Student: The target is a threonyl-tRNA synthetase editing domain-containing protein.

Target sequence: MKLLMIYASRFAYQPMSKTLDDFTDETQGAEFEQVLVAFIHAEKQDEADPKGVEDKLLKNLKWAAKKNDTQKIVLHSFAHLAESKADAHFTKEIFDRVEVRLEKADYTTSQTPFGYFLDLDLQAPGISQARIFKGF

Starting binder: GVSFSHIEVGNRRVSFYEFLEIFFVLMDYVSKKYPGAENPTALLKSLSKEELEEVLDFLREYAKNVRGFTDEQAEQFVKHFKRFFLGQ

Predicted complex (target, then binder):
């Protein structure tokens, strides 16, 4: 799993075009302030150890949120063309379980729509702890 | 802070989405080149000048050969990458 975490003073998205038919239609954008935005690429190999990947994802999200003094987290599934991809439903299941665990730990969690290209707008601090990449 | 919806590299507009796609490709390359690195971005900041240039040469060649950037566009893209992810 590849994880890029960006702390944003402001993050906004607008769904632009649907890329997967199997997920709920969602045309409404959203805006967040003082939020950790997680750009998450689930890889095919993650399907072999779903619990291990879920636990590492949760640990990293909580750690990065605490480092940036926020309890707000947005999960975004980010696929790119050059890498192996996990099944989209497998990825959604991890996101749903992590969201439940984060809510139980007093984080306010949101997910961007699955299966969309989004128009993204982001304002982030110029500090190194605001941009963290992890591979696991 | 940084406000980001797109970057301009010469006469080419690069969306934040494409910028991140290229970043993830680079992180895959770095993870294969330096296996066992827990934080590839921190690793890039710790590399020697020569080692970093080798990594940035991969980024330039990927941008030109896969994304259709010109030489100048690839150089400007590398400048934006260094500023955003490496603080340079």
């Amino acid at each position: 799993m590849k994880l890029l975490m960006i702390y944003a003073s402001r993050f906004a998205y607008q769904p632009m075009s649907k890329t997967l038919d199997d997920f709920t239609d969602e045309t409404q954008g959203a805006e967040f302030e003082q939020v950790l935005v997680a750009f998450i690429h689930a890889e095919k190999q993650d399907e072999a150890d779903p619990k291990g990947v879920e636990d590492k994802l949760l640990k990293n999200l909580k750690w990065a949120a605490k480092k940036n003094d926020t309890q707000k987290i947005v999960l975004h599934s980010f696929a790119h063309l050059a890498e192996s991809k996990a099944d989209a439903h497998f990825t959604k299941e991890i996101f749903d379980r992590v969201e439940v665990r984060l809510e139980k730990a007093d984080y306010t969690t949101s997910q961007t729509p699955f299966g969309y290209f989004l128009d993204l707008d982001l304002q982030a601090p110029g500090i190194s702890q605001a941009r963290i990449f992890k591979g696991f | 802070g940084v406000s980001f919806s797109h970057i301009e590299v010469g006469n080419r507009r690069v969306s934040f989405y494409e910028f991140l796609e290229i970043f993830f490709v680079l992180m895959d390359y770095v993870s294969k080149k330096y296996p066992g690195a827990e934080n590839p971005t921190a690793l890039l900041k710790s590399l020697s000048k020569e080692e970093l240039e080798e990594v940035l040469d991969f980024l330039r060649e990927y941008a030109k050969n896969v994304r259709g950037f010109t030489d100048e566009q690839a150089e400007q893209f590398v400048k934006h990458f260094k500023r955003f992810f490496l603080g340079q």

Every structure and outcome here is a computed view of the interface, not a laboratory measurement.

What is the expected effect of changing the binder's phenylalanine 24 to asparagine and aspartate 28 to glutamine?

Tutor: Binding is expected to diminish sharply. In the starting design, Phe24 lies against the target's Lys2, Leu4, His41, Phe78, His80 and Phe133, while Asp28 forms a salt bridge with that lysine. The variant cannot be placed reliably, plausibly because it gives up both a broad nonpolar surface and a charge pair.

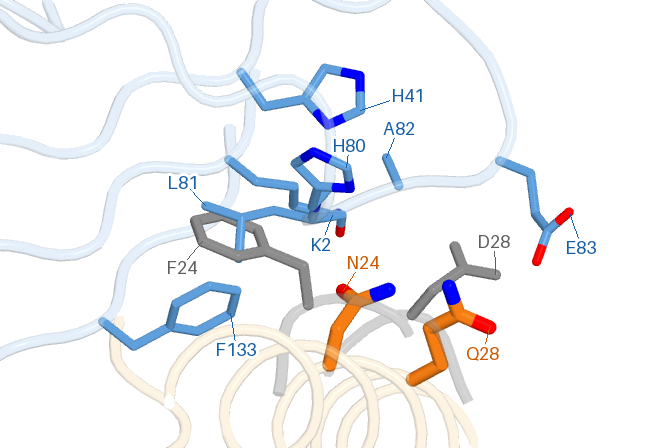
Phenylalanine 24 to asparagine and aspartate 28 to glutamine near the target's Lys2, His80 and Phe133, with old side chains gray, new ones orange and target residues blue. In every panel, a dashed line is a polar contact in that particular model; only those that persist from model to model count as bonds in the text.

Student: Does phenylalanine 16 to threonine, with phenylalanine 24 to leucine, help or hurt?

Tutor: It's a predicted liability. Phe16 touches the target's Phe39, Leu120 and Leu122, whereas threonine reaches only Leu120. Leu24 keeps only the target's Phe78 and Phe133. Both smaller side chains seem to leave hydrophobic surface uncovered.

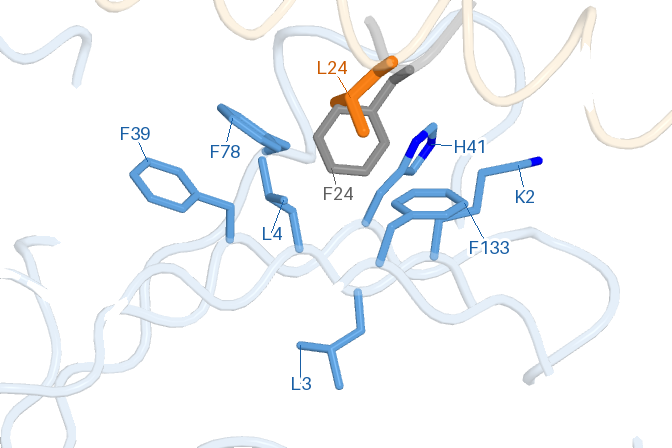
Phenylalanine 24 to leucine, beside the target's Leu4, Phe78 and Phe133.

Student: Do valine 2 to glutamate and asparagine 39 to aspartate tend to improve or spoil binding?

Tutor: Neither, in the prediction. Position 2 still hydrogen-bonds to the target's Ala124, backbone to backbone, which needs no particular side chain. Position 39 only grazes the target's Phe133 and Lys134 either way.

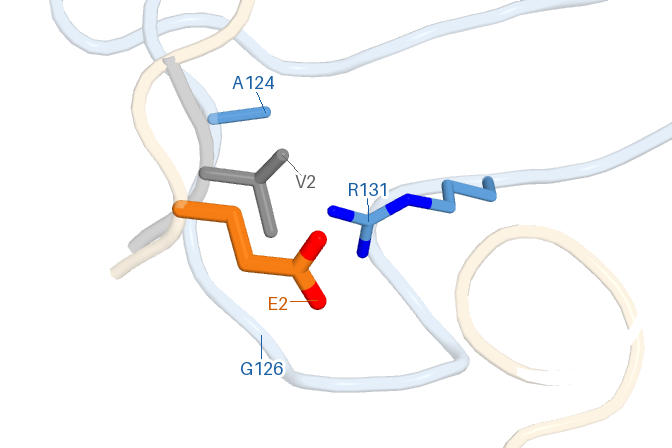
Valine 2 to glutamate, near the target's Ala124 and Gly126.

Student: Summarise the consequence of glycine 1 to valine and phenylalanine 4 to isoleucine.

Tutor: Essentially unaltered predicted binding. Val1, like the glycine, merely brushes the target around Pro125. Ile4 preserves the backbone hydrogen bond to the target's Leu122 and adds packing there, without evident benefit.

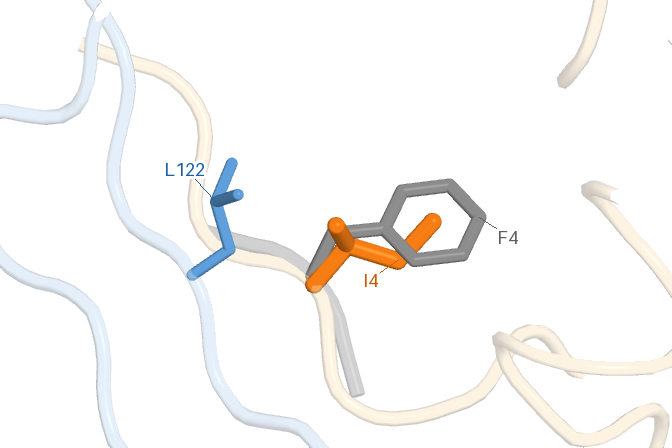
Phenylalanine 4 to isoleucine, beside the target's Leu122.

Student: What should I expect from phenylalanine 4 to methionine and threonine 41 to valine?

Tutor: Binding is expected to improve, and this becomes the parent, the design that further changes build on. Met4 keeps the backbone bond to the target's Leu122, and Val41 skims its Arg131 as well as Phe133. The binder's Ser5 now meets the target's Asp121, and Tyr17 shifts its hydrogen bond from the target's His76 to the Ala79 backbone. These small shifts don't clearly explain the gain.

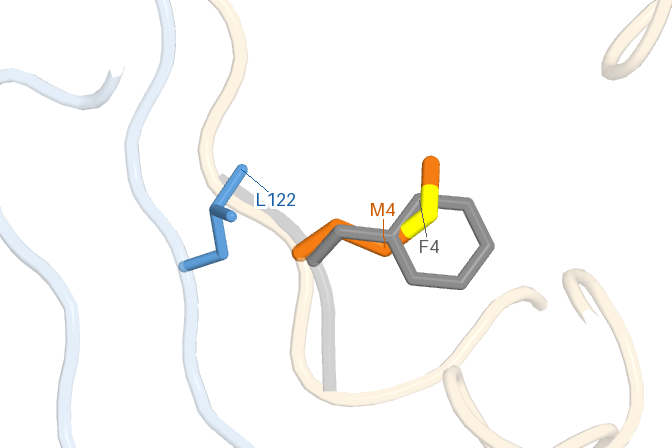
Phenylalanine 4 to methionine, beside the target's Leu122.

Student: Is leucine 20 to glutamine, with phenylalanine 84 to tyrosine, an improvement or a liability?

Tutor: A severe liability, as modelled. In the parent, Leu20 rests on the target's Phe39 and Phe78, and Phe84 on its Ile6 and Arg131. No dependable arrangement emerges for the variant. Both changes bring polar groups into largely greasy surroundings, where shedding water is probably costly.

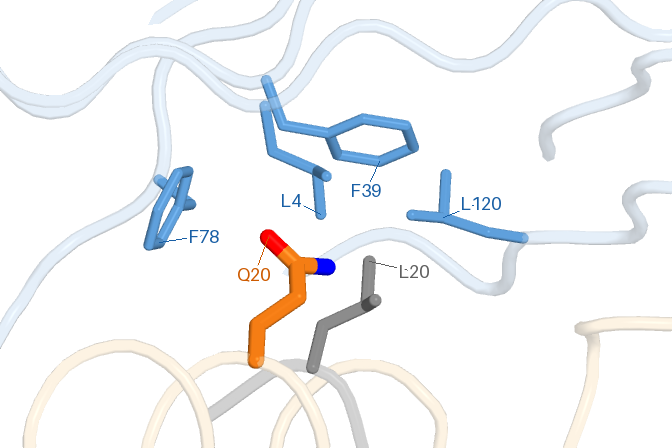
Leucine 20 to glutamine, among the target's Leu4, Phe39 and Phe78.

Student: Which way do leucine 20 to phenylalanine and lysine 45 to aspartate push binding?

Tutor: They are predicted to spoil it badly. Phe20 keeps the target's Phe78 but trades Phe39 for Leu4. Asp45 gains a hydrogen bond to the target's Ser128, while Tyr17 loses its bond to the target's Ala79. The larger ring may unsettle the helix, though the charge reversal could also matter.

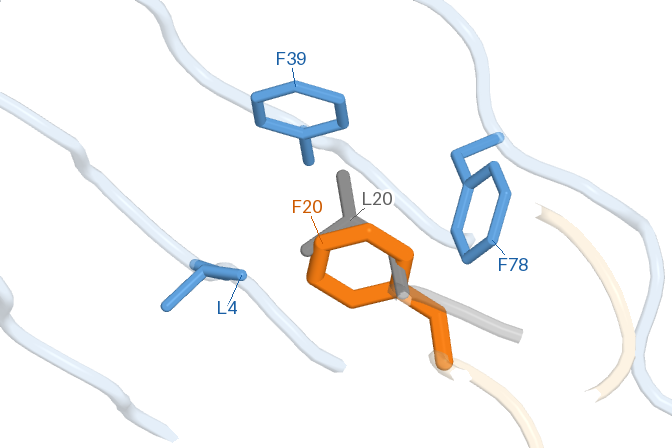
Leucine 20 to phenylalanine, among the target's Leu4, Phe39 and Phe78.

Student: Sum up aspartate 28 to glutamate with glutamate 38 to glutamine.

Tutor: Computed binding is about the same. Glu28 loses the salt bridge to the target's Lys2, and position 38 stays in faint contact with its Phe133 and Lys134. The bridge therefore looks dispensable, which points toward Phe24 as the larger loss in the first round.

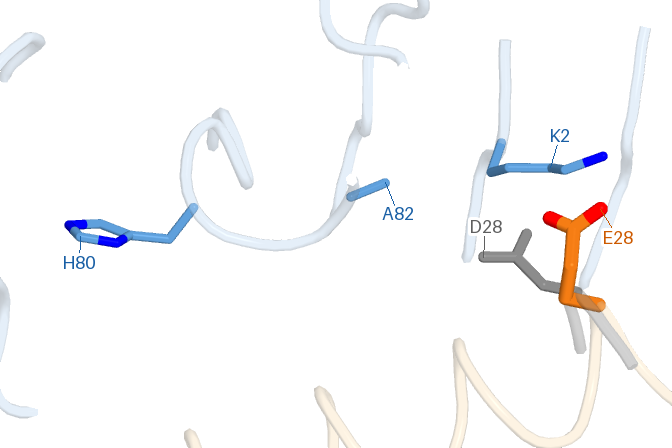
Aspartate 28 to glutamate, near the target's Lys2 and His80.

Student: What is the expected effect of phenylalanine 23 to tyrosine and phenylalanine 84 to leucine?

Tutor: A large drop in expected binding. The parent's Phe23 sits on the target's Leu4 and Phe133, and Phe84 on its Ile6 and Arg131. The variant's position is too uncertain to read contacts from. A buried hydroxyl at 23 or the missing ring at 84 could be responsible.

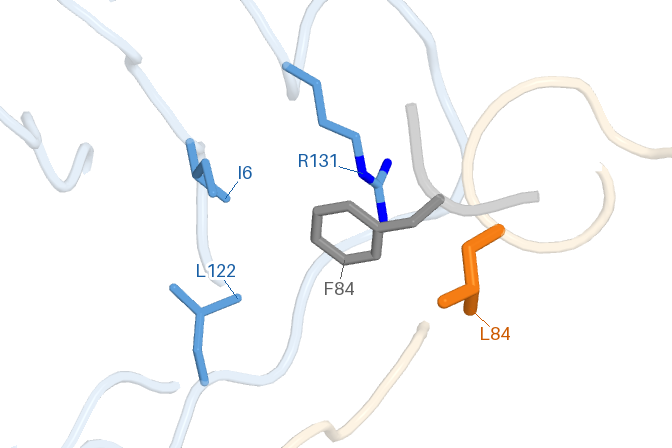
Phenylalanine 84 to leucine, near the target's Ile6, Leu122 and Arg131.

Student: Does phenylalanine 24 to proline, with lysine 32 to glutamate, help or hurt?

Tutor: It is predicted to hurt greatly, leaving no trustworthy complex. Proline removes the ring spanning the target's Leu4, Phe78 and Phe133, and tends to break helices. Lys32 pairs with the target's Glu83 in the parent, and a glutamate would probably repel it.

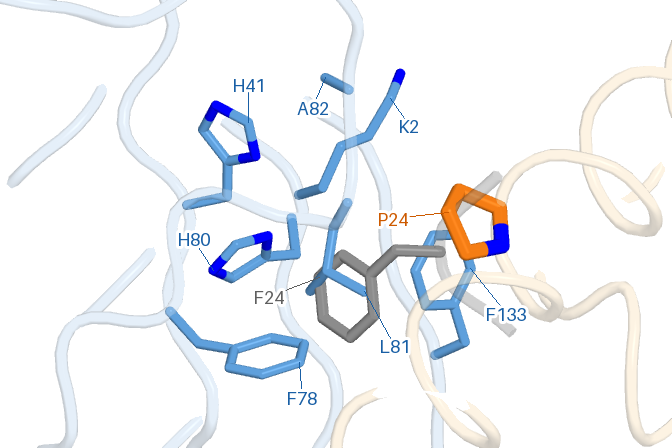
Phenylalanine 24 to proline, near the target's His41, Phe78 and Phe133.

Student: Do glutamate 21 to glutamine and serine 31 to leucine improve or spoil binding?

Tutor: They improve it in the prediction, giving a new parent. Gln21 lies on the target's Phe78 as the glutamate does, and Leu31 lightly touches its Lys2 and Phe133, where serine has no stable contact. Removing a charge beside a ring may help, as may the added nonpolar surface.

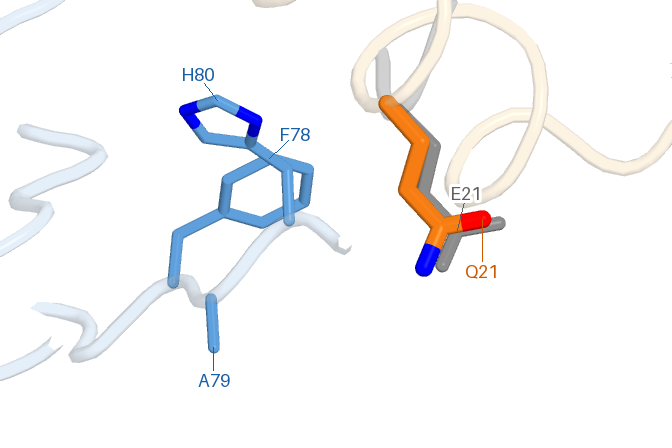
Glutamate 21 to glutamine, beside the target's Phe78, Ala79 and His80.

Student: Summarise phenylalanine 23 to leucine with leucine 31 to proline.

Tutor: Greatly reduced predicted binding. Leu23 loses the target's Leu4 and hardly reaches its Phe133. Pro31 gives up the leucine's light contacts and may kink the helix.

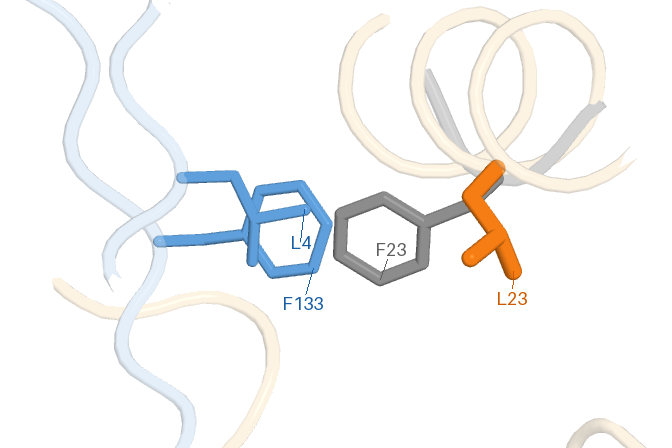
Phenylalanine 23 to leucine, near the target's Leu4 and Phe133.

Student: What should valine 2 to leucine and leucine 20 to phenylalanine do?

Tutor: They are expected to diminish binding. Phe20 adds the target's Leu4 and Ile6 to its contacts, but Leu2 loses the backbone bond to the target's Ala124, and Phe16 leaves the target's Leu120. Extra bulk may be displacing neighbours.

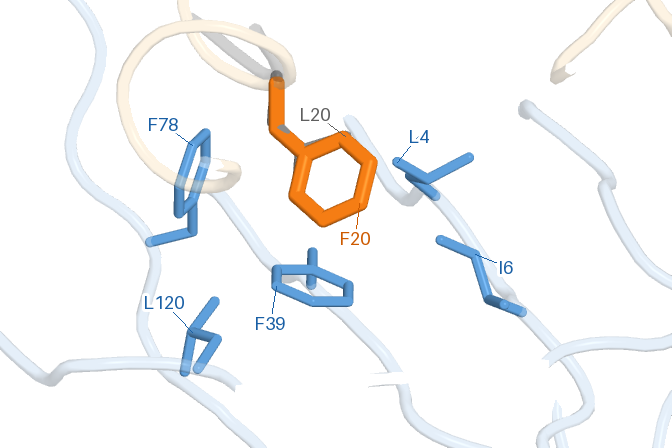
Leucine 20 to phenylalanine, among the target's Leu4, Ile6, Phe39 and Phe78.

Student: Is methionine 27 to asparagine, with leucine 31 to phenylalanine, an improvement or a liability?

Tutor: A major predicted liability. Asn27 still meets the target's Phe133 and Phe31 now packs there, but Phe24 loses the target's Phe39 and His80. A short polar amide is probably a poorer partner for that ring than methionine, and Phe31 may crowd it.

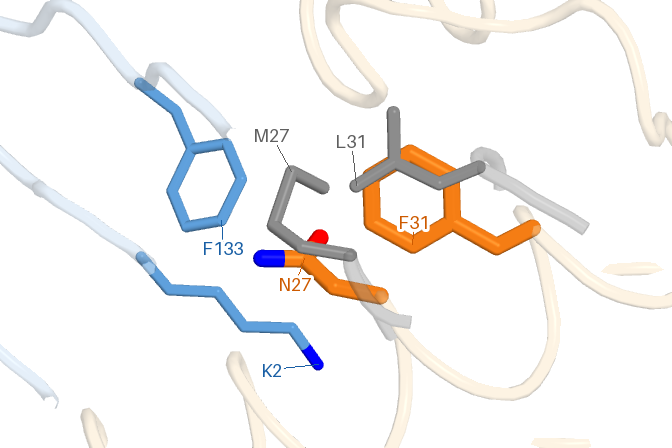
Leucine 31 to phenylalanine and methionine 27 to asparagine, near the target's Lys2 and Phe133.

Student: Which way do methionine 27 to valine and glycine 87 to arginine push binding?

Tutor: Steeply down, by prediction. Val27 keeps the target's Phe133 and adds its Lys2, and Arg87 hydrogen-bonds to its Gly126 backbone. Yet Phe24 again loses the target's Phe39. Branched valine may suit this helix less than flexible methionine.

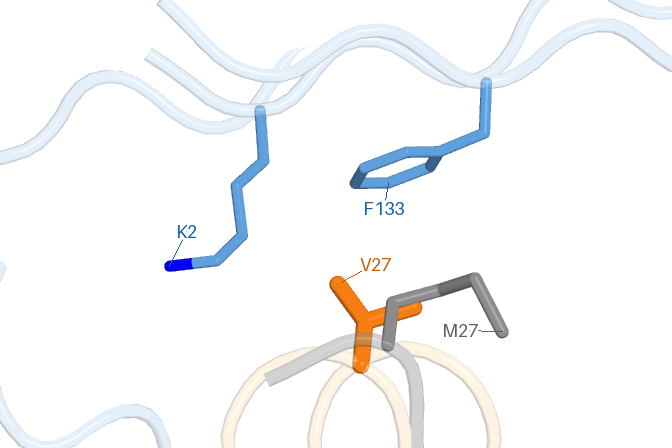
Methionine 27 to valine, near the target's Lys2 and Phe133.

Student: Sum up proline 40 to glutamate with leucine 86 to methionine.

Tutor: Reduced predicted binding. Position 40 lies on the target's Phe133 before and after, and position 86 has no lasting contact. The contacts don't explain the decline, though a charge beside that ring might be unwelcome.

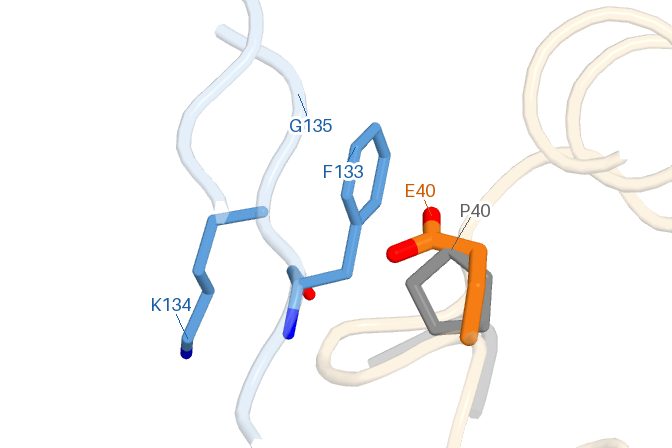
Proline 40 to glutamate, beside the target's Phe133 and Lys134.

Student: What is the expected effect of serine 5 to alanine, glutamate 38 to aspartate and proline 40 to glutamine?

Tutor: Enhanced binding is expected, and the parent takes on all three. Ala5 stays against the target's Asp121, while Asp38 loses a hydrogen bond involving the target's Lys134. Gln40 keeps the packing on the target's Phe133 and adds a backbone hydrogen bond to it. Unlike proline, glutamine has a backbone NH to donate, but so does glutamate, so that cannot be the whole story. The binder's Val25, Leu31 and Asn39 also settle against the target's His80, Phe133 and Ile132, respectively.

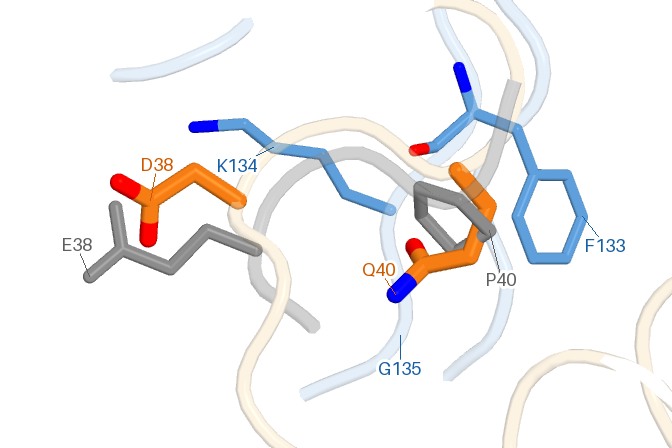
Proline 40 to glutamine and glutamate 38 to aspartate, beside the target's Phe133 and Lys134.

Student: Do valine 2 to serine, leucine 20 to phenylalanine and phenylalanine 84 to methionine help or hurt?

Tutor: They hurt badly in the model. Phe20 spreads onto the target's Leu4, Ile6 and Leu122, but Met84 loses the packing on its Ile6, Leu122 and Arg131. Ser2 and Met4 lose their backbone bonds to the target's Ala124 and Leu122, suggesting that the binder's strand peels away.

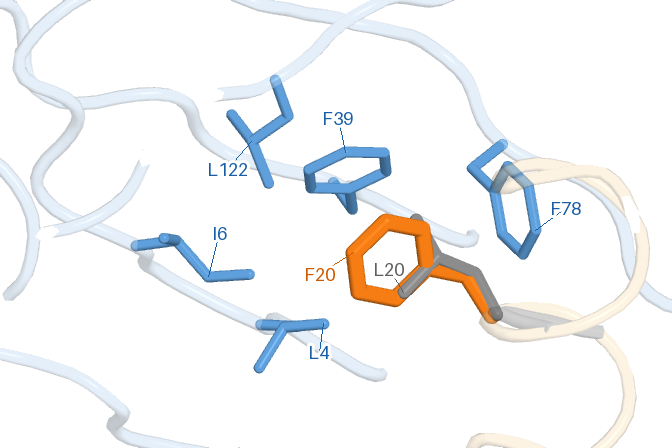
Leucine 20 to phenylalanine, among the target's Leu4, Ile6, Phe39, Phe78 and Leu122.

Student: Do methionine 27 to leucine and phenylalanine 84 to leucine improve or spoil binding?

Tutor: They are predicted to spoil it severely. Leu27 still touches the target's Phe133. Leu84 keeps a hydrogen bond to the target's Arg131 but loses the ring's packing there and on Ile6 and Leu122. Hydrophobicity alone seems insufficient without the matching shape.

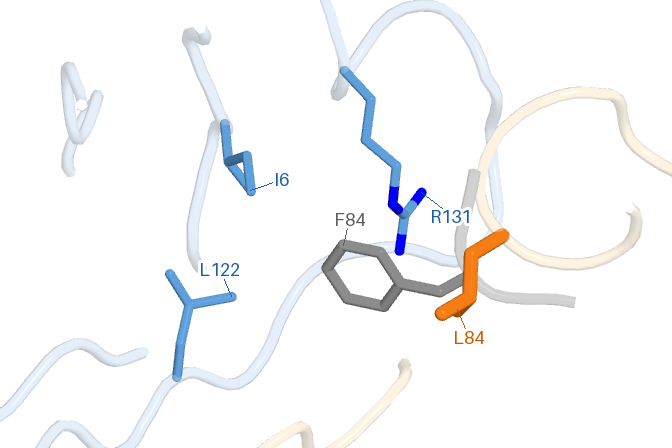
Phenylalanine 84 to leucine, near the target's Ile6, Leu122 and Arg131.

Student: Which design comes out best overall?

Tutor: The one carrying Met4, Ala5, Gln21, Leu31, Asp38, Gln40 and Val41. It is predicted to bind far better than the start, with a confidently modelled interface.

Final binder: GVSMAHIEVGNRRVSFYEFLQIFFVLMDYVLKKYPGADNQVALLKSLSKEELEEVLDFLREYAKNVRGFTDEQAEQFVKHFKRFFLGQ

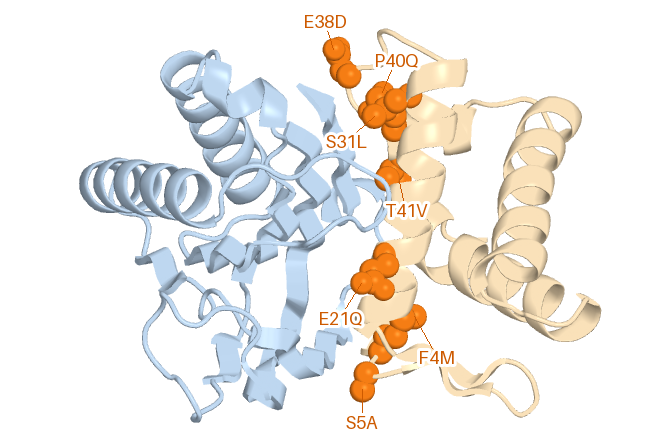
The final complex, with the target pale blue, the binder pale orange and side chains that differ from the start as orange spheres.

Student: What does this target want from a binder?

Tutor: Changes always come in groups here, so single-position preferences are inferences. The predictions favor a nonpolar face over the target's Leu4, Ile6, Phe39, Phe78, Leu122 and Phe133, made of binder phenylalanines at 16, 23, 24 and 84, leucine at 20 and methionine at 27.

They also favor backbone pairing from binder positions 2, 4 and 40 to the target's Ala124, Leu122 and Phe133. Positions 2 and 4 accept some side-chain variety while those bonds hold. Gains accompany changes at the rim, including neutral glutamines at 21 and 40 and leucine at 31, while the salt bridge from 28 appears optional.

The predictions argue against polar or smaller replacements in the nonpolar face, phenylalanine at 20, and proline within the helix that carries most of that face.